Tuning a minibinder against the ribonuclease VapC

Target, bacterial VapC: MNGDFIWDTNIVIALFKNDEKVISKLKKANQICLPSIVLGELYYGANNSIKKVENTLKINTLANVVNVLHCDKETASFYGAIKYNLKKAGTPIPENDIWIAAVAMQKGLTLVSRDRHFESIPGLSLESW

Starting binder, 63 residues: SEERREEYKRMIKVVDELIDFVMRLMKKYGGKPGWLKDPLDDALFILAILYLRLRKKVVEEEE

Modelled complex:
């Protein structure tokens, strides 16, 4: 849906760094969604950070103001098809990226990411901010 | 309610202007670390979160 976005981890990190492009683009968005898989990656990063408490607070604060999306059995069906096609094409990507793409496609959302791995997934609506 | 939704939209306009103002200050003073960088960074993040929260409230009032 136009203006309905789902964010990859690198976009959240850019927001935490006050990236001008991300902030400008989010003001034009209708809805921002966040896969729980991305939250998992963010919490793992916070645990590795010297600013663990501060970063955990930022993650919690963001999660309270966006729509957090979970995986279900329909997501798993998208995941299976995506992974099969990537293997067939010889273009494997990290497992978490497949799940993120699966949520995006299941929900009809535009994935926002700076990672070019997602370009290997046909039919995925993708933007870079 | 429509009245509540319009109030959130007015607040969004104010927050939008504050974000633009802070981003201009960051551009002007971004090369001067220490005295303004940390407060401006904090302000911009808080304003972005407030913007997202207000947008969510507008959507909730449309339902």
């Amino acid at each position: 849906m136009n203006g309905d976005f789902i964010w990859d981890t690198n976009i959240v990190i850019a927001l935490f760094k006050n990236d001008e492009k991300v902030i400008s683009k989010l003001k034009k968005a209708n809805q921002i969604c966040l896969p729980s898989i991305v939250l998992g990656e963010l919490y793992y990063g916070a645990n590795n950070s010297i600013k663990k408490v501060e970063n955990t607070l930022k993650i919690n604060t963001l999660a309270n103001v966006v729509n957090v999306l979970h995986c279900d059995k329909e997501t798993a069906s998208f995941y299976g098809a995506i992974k099969y096609n990537l293997k067939k094409a010889g273009t494997p990507i990290p497992e978490n990226d497949i799940w993120i793409a699966a949520v995006a496609m299941q929900k009809g959302l535009t994935l926002v990411s700076r990672d070019r791995h997602f370009e290997s997934i046909p039919g995925l609506s993708l933007e870079s901010w | 309610s429509e009245e509540r939704r319009e109030e959130y939209k007015r607040m969004i306009k104010v927050v939008d202007e504050l974000i633009d103002f802070v981003m201009r200050l960051m551009k002007k003073y971004g090369g001067k670390p220490g005295w303004l960088k940390d407060p401006l960074d904090d302000a911009l993040f808080i304003l972005a979160i407030l913007y997202l929260r207000l947008r969510k409230k507008v959507v909730e009032e449309e339902e």

The site is mostly helical, with nonpolar side chains (target F16, I23, L26, I32, L62, V65) alongside polar ones (N18, E20, K27). The binder's second helix lays L44, F45, I49, Y51 and L52 across it, while D16 and D20 on its first helix form salt bridges with target K27. All structures and binding effects here are computed, and none has been measured.

Mutant 1. F to W at position 45, on the second helix, is predicted to improve binding. The phenylalanine touches target F16 and K58; tryptophan keeps both and adds L15 and T61. Its larger ring probably covers this patch more fully. This becomes the working design.

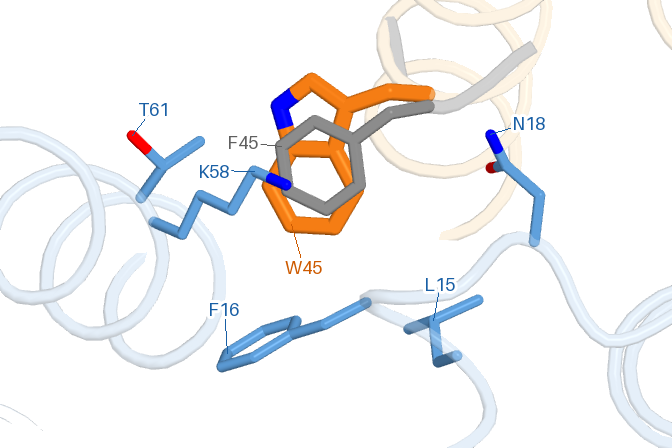
F to W at 45 beside target L15, F16, K58 and T61, with the old side chain gray, the new one orange and target residues blue. Each close-up shows one of several predicted models, with close polar atoms joined by dashes; only those that persist from model to model count as bonds in the text.

Mutant 2. With Y to W at position 51 and K to Y at 56, computed binding hardly moves. W51 still lies against target L26 and K27 but loses the tyrosine's hydrogen bond to the K27 backbone. Y56 adds target N67 to the lysine's V65 and V66. Gains and losses may cancel, and neither mutation is kept.

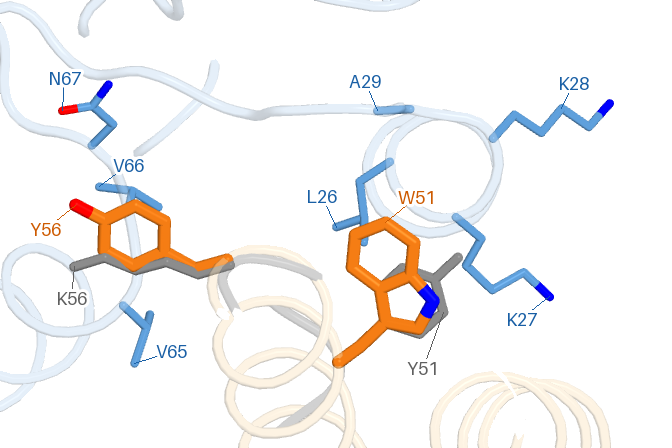
Y to W at 51 and K to Y at 56, near target L26, K27, V65, V66 and N67.

Mutant 3. L to E at position 44 and I to E at 49 are predicted to impair binding severely. No reliable bound structure emerges. In the working design, L44 meets target N18 and I23, and I49 meets T61, L62 and V65. Burying carboxylates against such largely nonpolar surfaces likely costs too much lost hydration.

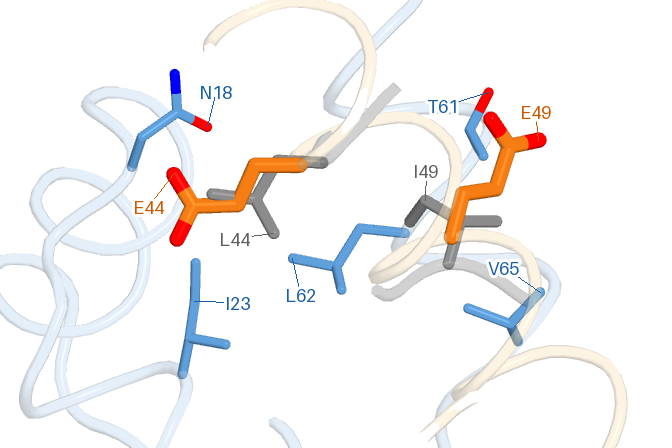
L to E at 44 and I to E at 49, with target N18, I23, T61, L62 and V65.

Mutant 4. Combining I to W at position 19, D to Y at 20, R to Y at 55 and V to Y at 59 sends computed binding sharply down. The binder's placement becomes uncertain. The aromatics replace a nonpolar contact and a salt bridge with target K27, R55's hydrogen bonds to target A29 and N30, and V59's contact with target Q31. Crowding or lost polar bonds could be responsible.

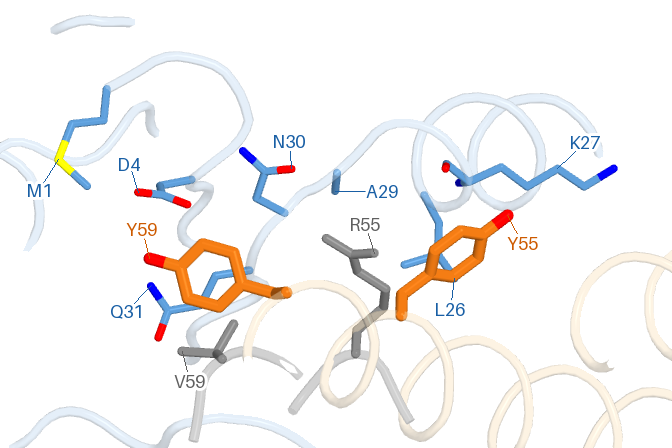
R to Y at 55 and V to Y at 59, near target A29, N30 and Q31.

Mutant 5. D to E at position 16, L to F at 44, I to W at 49 and K to Q at 56 together score far below the working design. There is no trustworthy complex to inspect. The rings at 44 and 49 may be too bulky beside target I23 and L62, but the mutations also disturb the residues facing target K27 and V65, so the cause stays open.

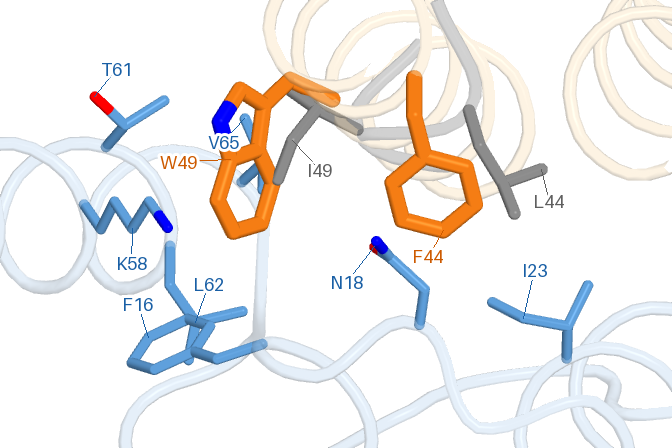
I to W at 49 and L to F at 44, with target N18, I23, T61, L62 and V65.

Mutant 6. L to K at position 52 plus V to I at 59 is predicted to diminish binding greatly. The leucine rests against target I32 and V65, whereas lysine hydrogen bonds to the backbone of A29 and N30. I59 loses target Q31, and the whole binder shifts, bringing its D41 and D42 near the like-charged target E54. A charge at 52 probably suits this nonpolar patch poorly.

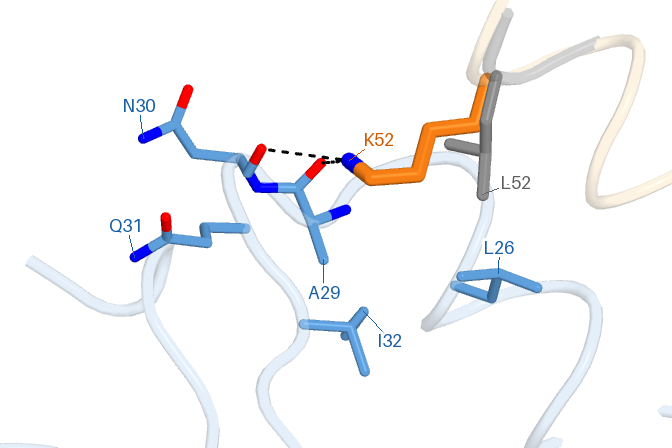
L to K at 52 near target A29, N30 and I32, with the old binder laid onto the new pose.

Mutant 7. Computed binding goes down with D to E at position 20 and K to V at 27, both on the first helix. E20 on the binder preserves the salt bridge to target K27, but valine cannot replace the bridge from binder K27 to target E20. That leaves the target's acid without a positive partner, a plausible cause, though not an isolated one.

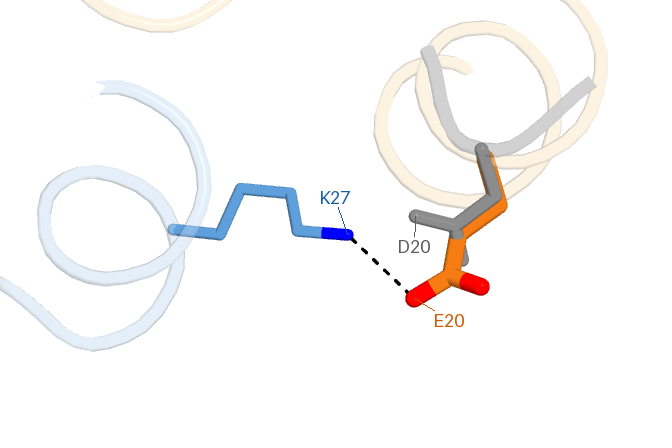
D to E at 20, opposite target K27.

Mutant 8. M to R at position 26 and K to R at 27 are predicted to boost binding. The methionine has no lasting target contact, while R26 hydrogen bonds to the backbone of target N18 and forms a salt bridge with target E20. R27 maintains the lysine's bridge to that same acid. The added pairing seems to outweigh hydrogen bonds lost at binder D41 and R55. Both arginines join the working design.

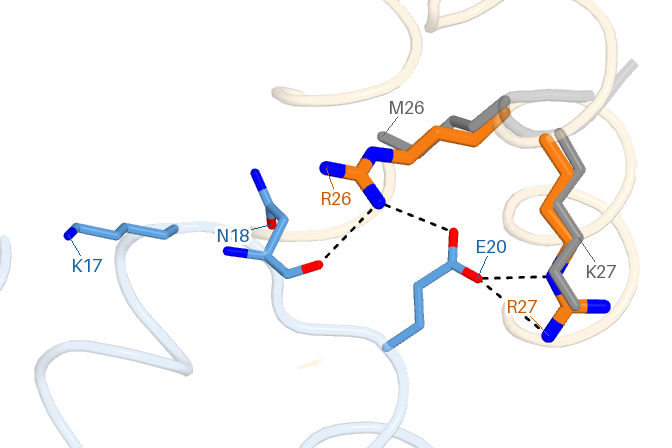
M to R at 26 and K to R at 27, near target K17, N18 and E20.

Mutant 9. The mutant with R to K at position 26 and A to F at 48 scores far below the working design. Lysine keeps the charge yet holds neither target N18 nor E20. F48 reaches target L15 and L26, where alanine only grazes L15, but binder W45 loses target T61 and I49 loses L62. The ring may wedge the surfaces apart, compounding the loss of the arginine.

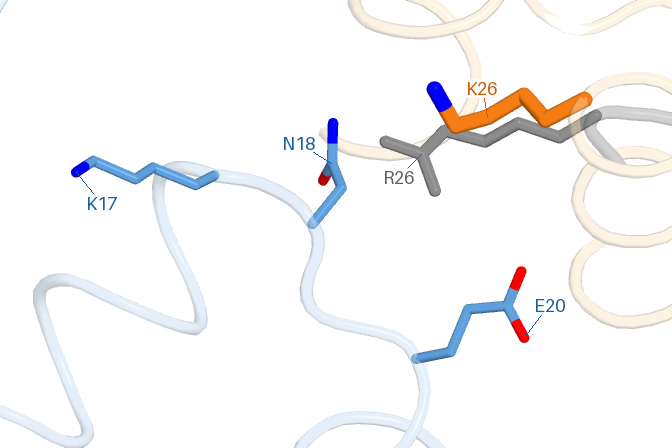
R to K at 26, with target K17, N18 and E20.

Mutant 10. R to S at position 27 and V to Q at 59 leave predicted binding about level. Serine gives up a salt bridge to target E20, and glutamine only brushes target Q31, which valine contacts properly. Binder R26 now also leans against target E20, perhaps making a second positive partner dispensable. The working design stays.

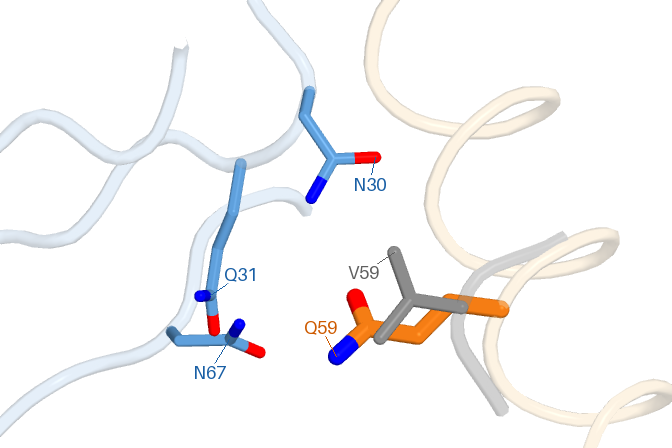
V to Q at 59, near target N30, Q31 and N67.

Mutant 11. For I to M at position 49 with V to P at 59, computed binding is essentially unchanged. Methionine retains target T61 and L62 but drops V65, and proline leaves target Q31. A similarly sized nonpolar residue appears acceptable at 49, and valine's contact at 59 seems to count for little. Neither is carried forward.

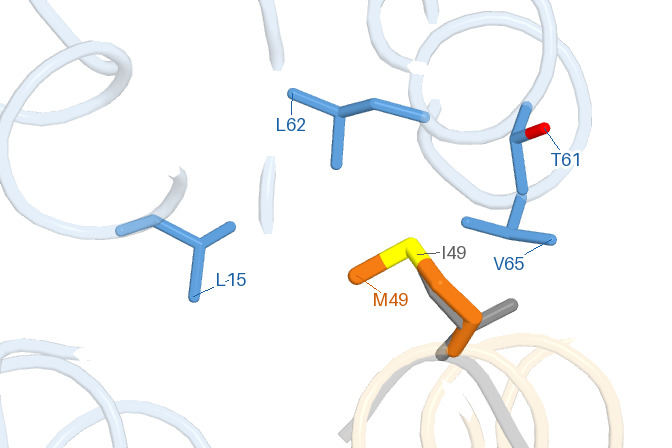
I to M at 49, among target L15, T61, L62 and V65.

Mutant 12. I to M at position 19 and R to H at 26 are predicted to impair binding. M19 touches target K27 as isoleucine does. Histidine, shorter and mostly neutral, loses both the hydrogen bond to target N18 and the bridge to E20, making 26 the likelier source of the drop.

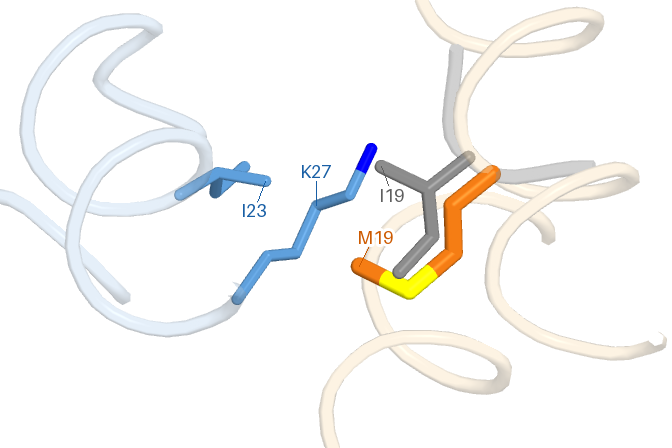
I to M at 19, beside target I23 and K27.

Mutant 13. Changing D to L at position 16 and V to E at 59 brings computed binding down. Leucine still touches target K27 but cannot form a salt bridge with it. E59 trades contact with target Q31 for a hydrogen bond to N67, apparently too little compensation.

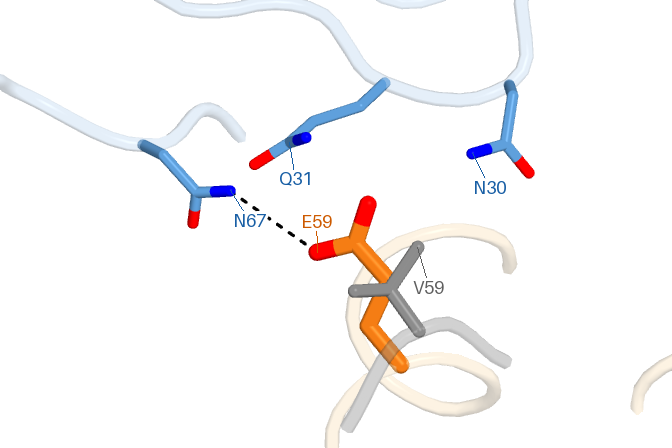
V to E at 59, with target N30, Q31 and N67.

Mutant 14. G to K at position 34 together with V to R at 59 scores above the working design. R59 keeps valine's contact with target Q31 and adds a hydrogen bond to the N30 backbone, which its long side chain can reach. Position 34 makes no steady target contact either way, although replacing glycine could stabilize the second helix. Either might help, and both are kept.

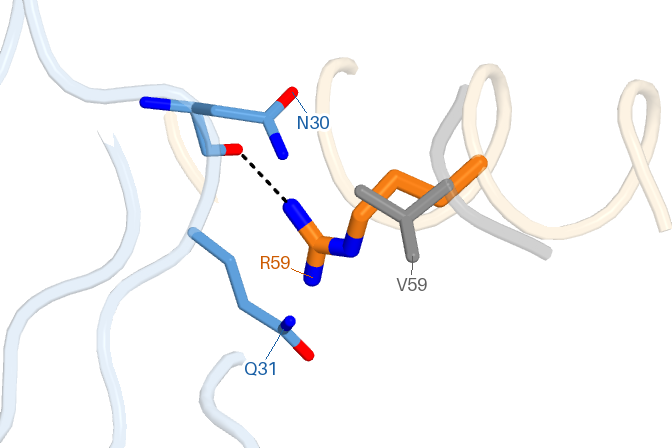
V to R at 59, against target N30 and Q31.

Mutant 15. K to V at position 32 and Y to F at 51 make little difference to predicted binding. Position 32 lies in the binder's loop, without steady target contact. F51 remains against target L26 and K27 but lacks the hydroxyl that bonds to the K27 backbone, suggesting that the ring matters more. This pair is not adopted.

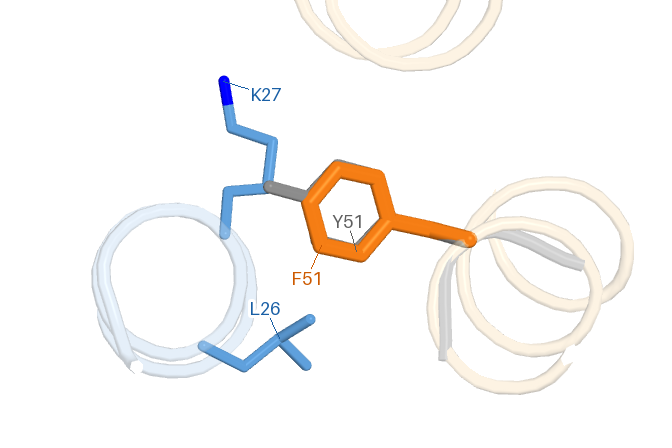
Y to F at 51, beside target L26 and K27.

Mutant 16. Computed binding goes up with A to T at position 48, Y to F at 51, L to M at 52 and R to A at 53. Threonine gains target L26, and flexible M52 adds target I32 and L62 to the leucine's L26 and V65. F51 again sheds its hydrogen bond, while A53 still touches target V65. Fuller coverage of the nonpolar patch is a likely explanation, though no single mutation can be credited. All four enter the working design.

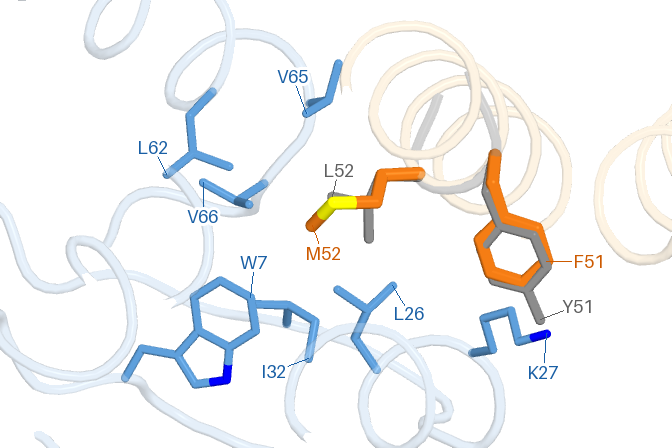
L to M at 52 and Y to F at 51, with target L26, K27, I32, L62 and V65.

Mutant 17. M to Q at position 23, D to E at 41, L to W at 44 and R to A at 55 are predicted to diminish binding drastically. Yet Q23 adds a hydrogen bond to target E20, E41 adds one to N18, and W44 extends the leucine's contacts to E20. Alanine removes R55's hydrogen bonds to the target backbone at L26 and A29. That loss or strain around W44 may contribute, but the contacts do not fully explain so large a fall.

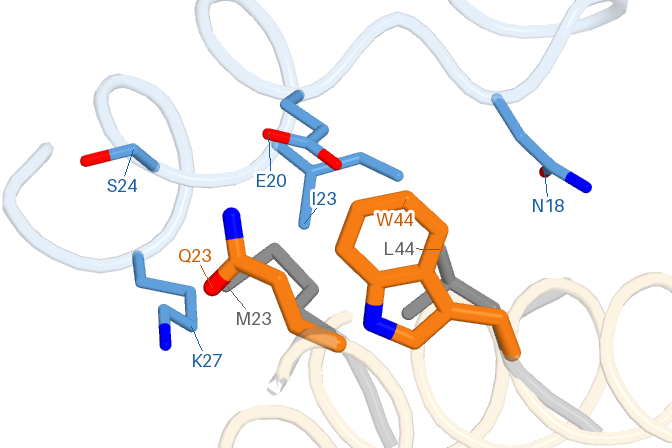
L to W at 44 and M to Q at 23, near target N18, E20 and I23.

Mutant 18. I to R at position 49 with R to Y at 59 scores below the working design. R49 keeps target T61 but loses V65, and Y59 touches target Q31 without the arginine's hydrogen bond. Binder W45, M52 and A53 also lose contacts, despite gains at M52 and K56, so the charge at 49 may unsettle the nonpolar core.

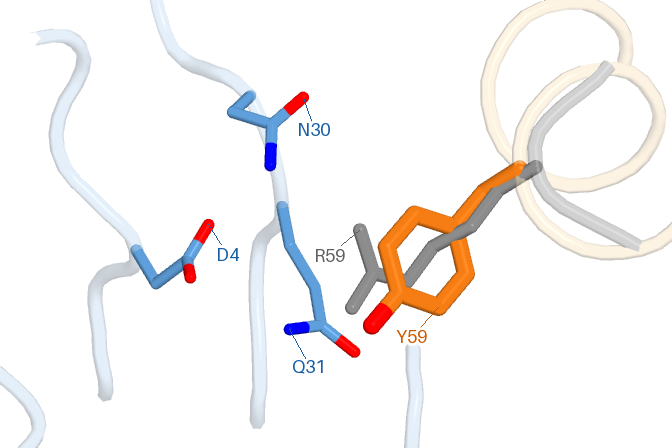
R to Y at 59, near target D4, N30 and Q31.

The best design overall is mutant 16, which also carries the mutations from mutants 1, 8 and 14. It has a confidently modelled interface and is predicted to bind far better than the start.

Final binder: SEERREEYKRMIKVVDELIDFVMRLRRKYGGKPKWLKDPLDDALWILTILFMALRKKVREEEE

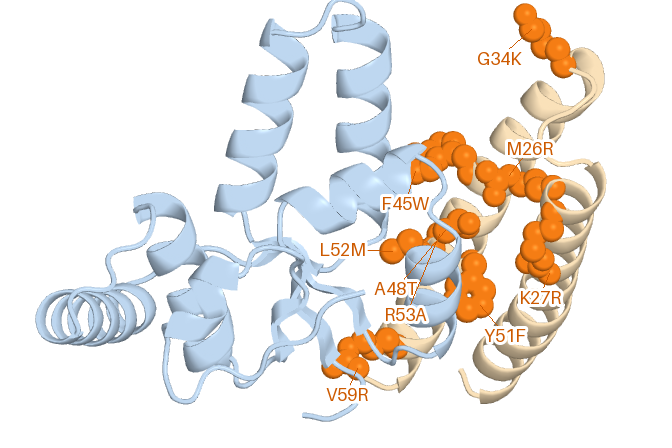
The final complex, with the target pale blue, the binder pale orange and side chains that differ from the start as orange spheres.

For this target, the predictions favor a closely fitted nonpolar core on the binder's second helix: tryptophan at 45 against target L15, F16, K58 and T61, leucine at 44, a small residue at 48, isoleucine or methionine at 49, an aromatic at 51, and methionine at 52 among target L26, I32, L62 and V65. Around it they favor aspartates at 16 and 20 for target K27, arginine at 26 for target E20, and arginines at 55 and 59 to hydrogen bond along the target stretch from L26 to Q31. Position 27 looks forgiving once R26 is present.

They argue against charges at 44, 49 or 52, large rings at 44, 48 or 49, and giving up R26 or R55. Each warning comes from mutants with several mutations, so the individual costs remain uncertain.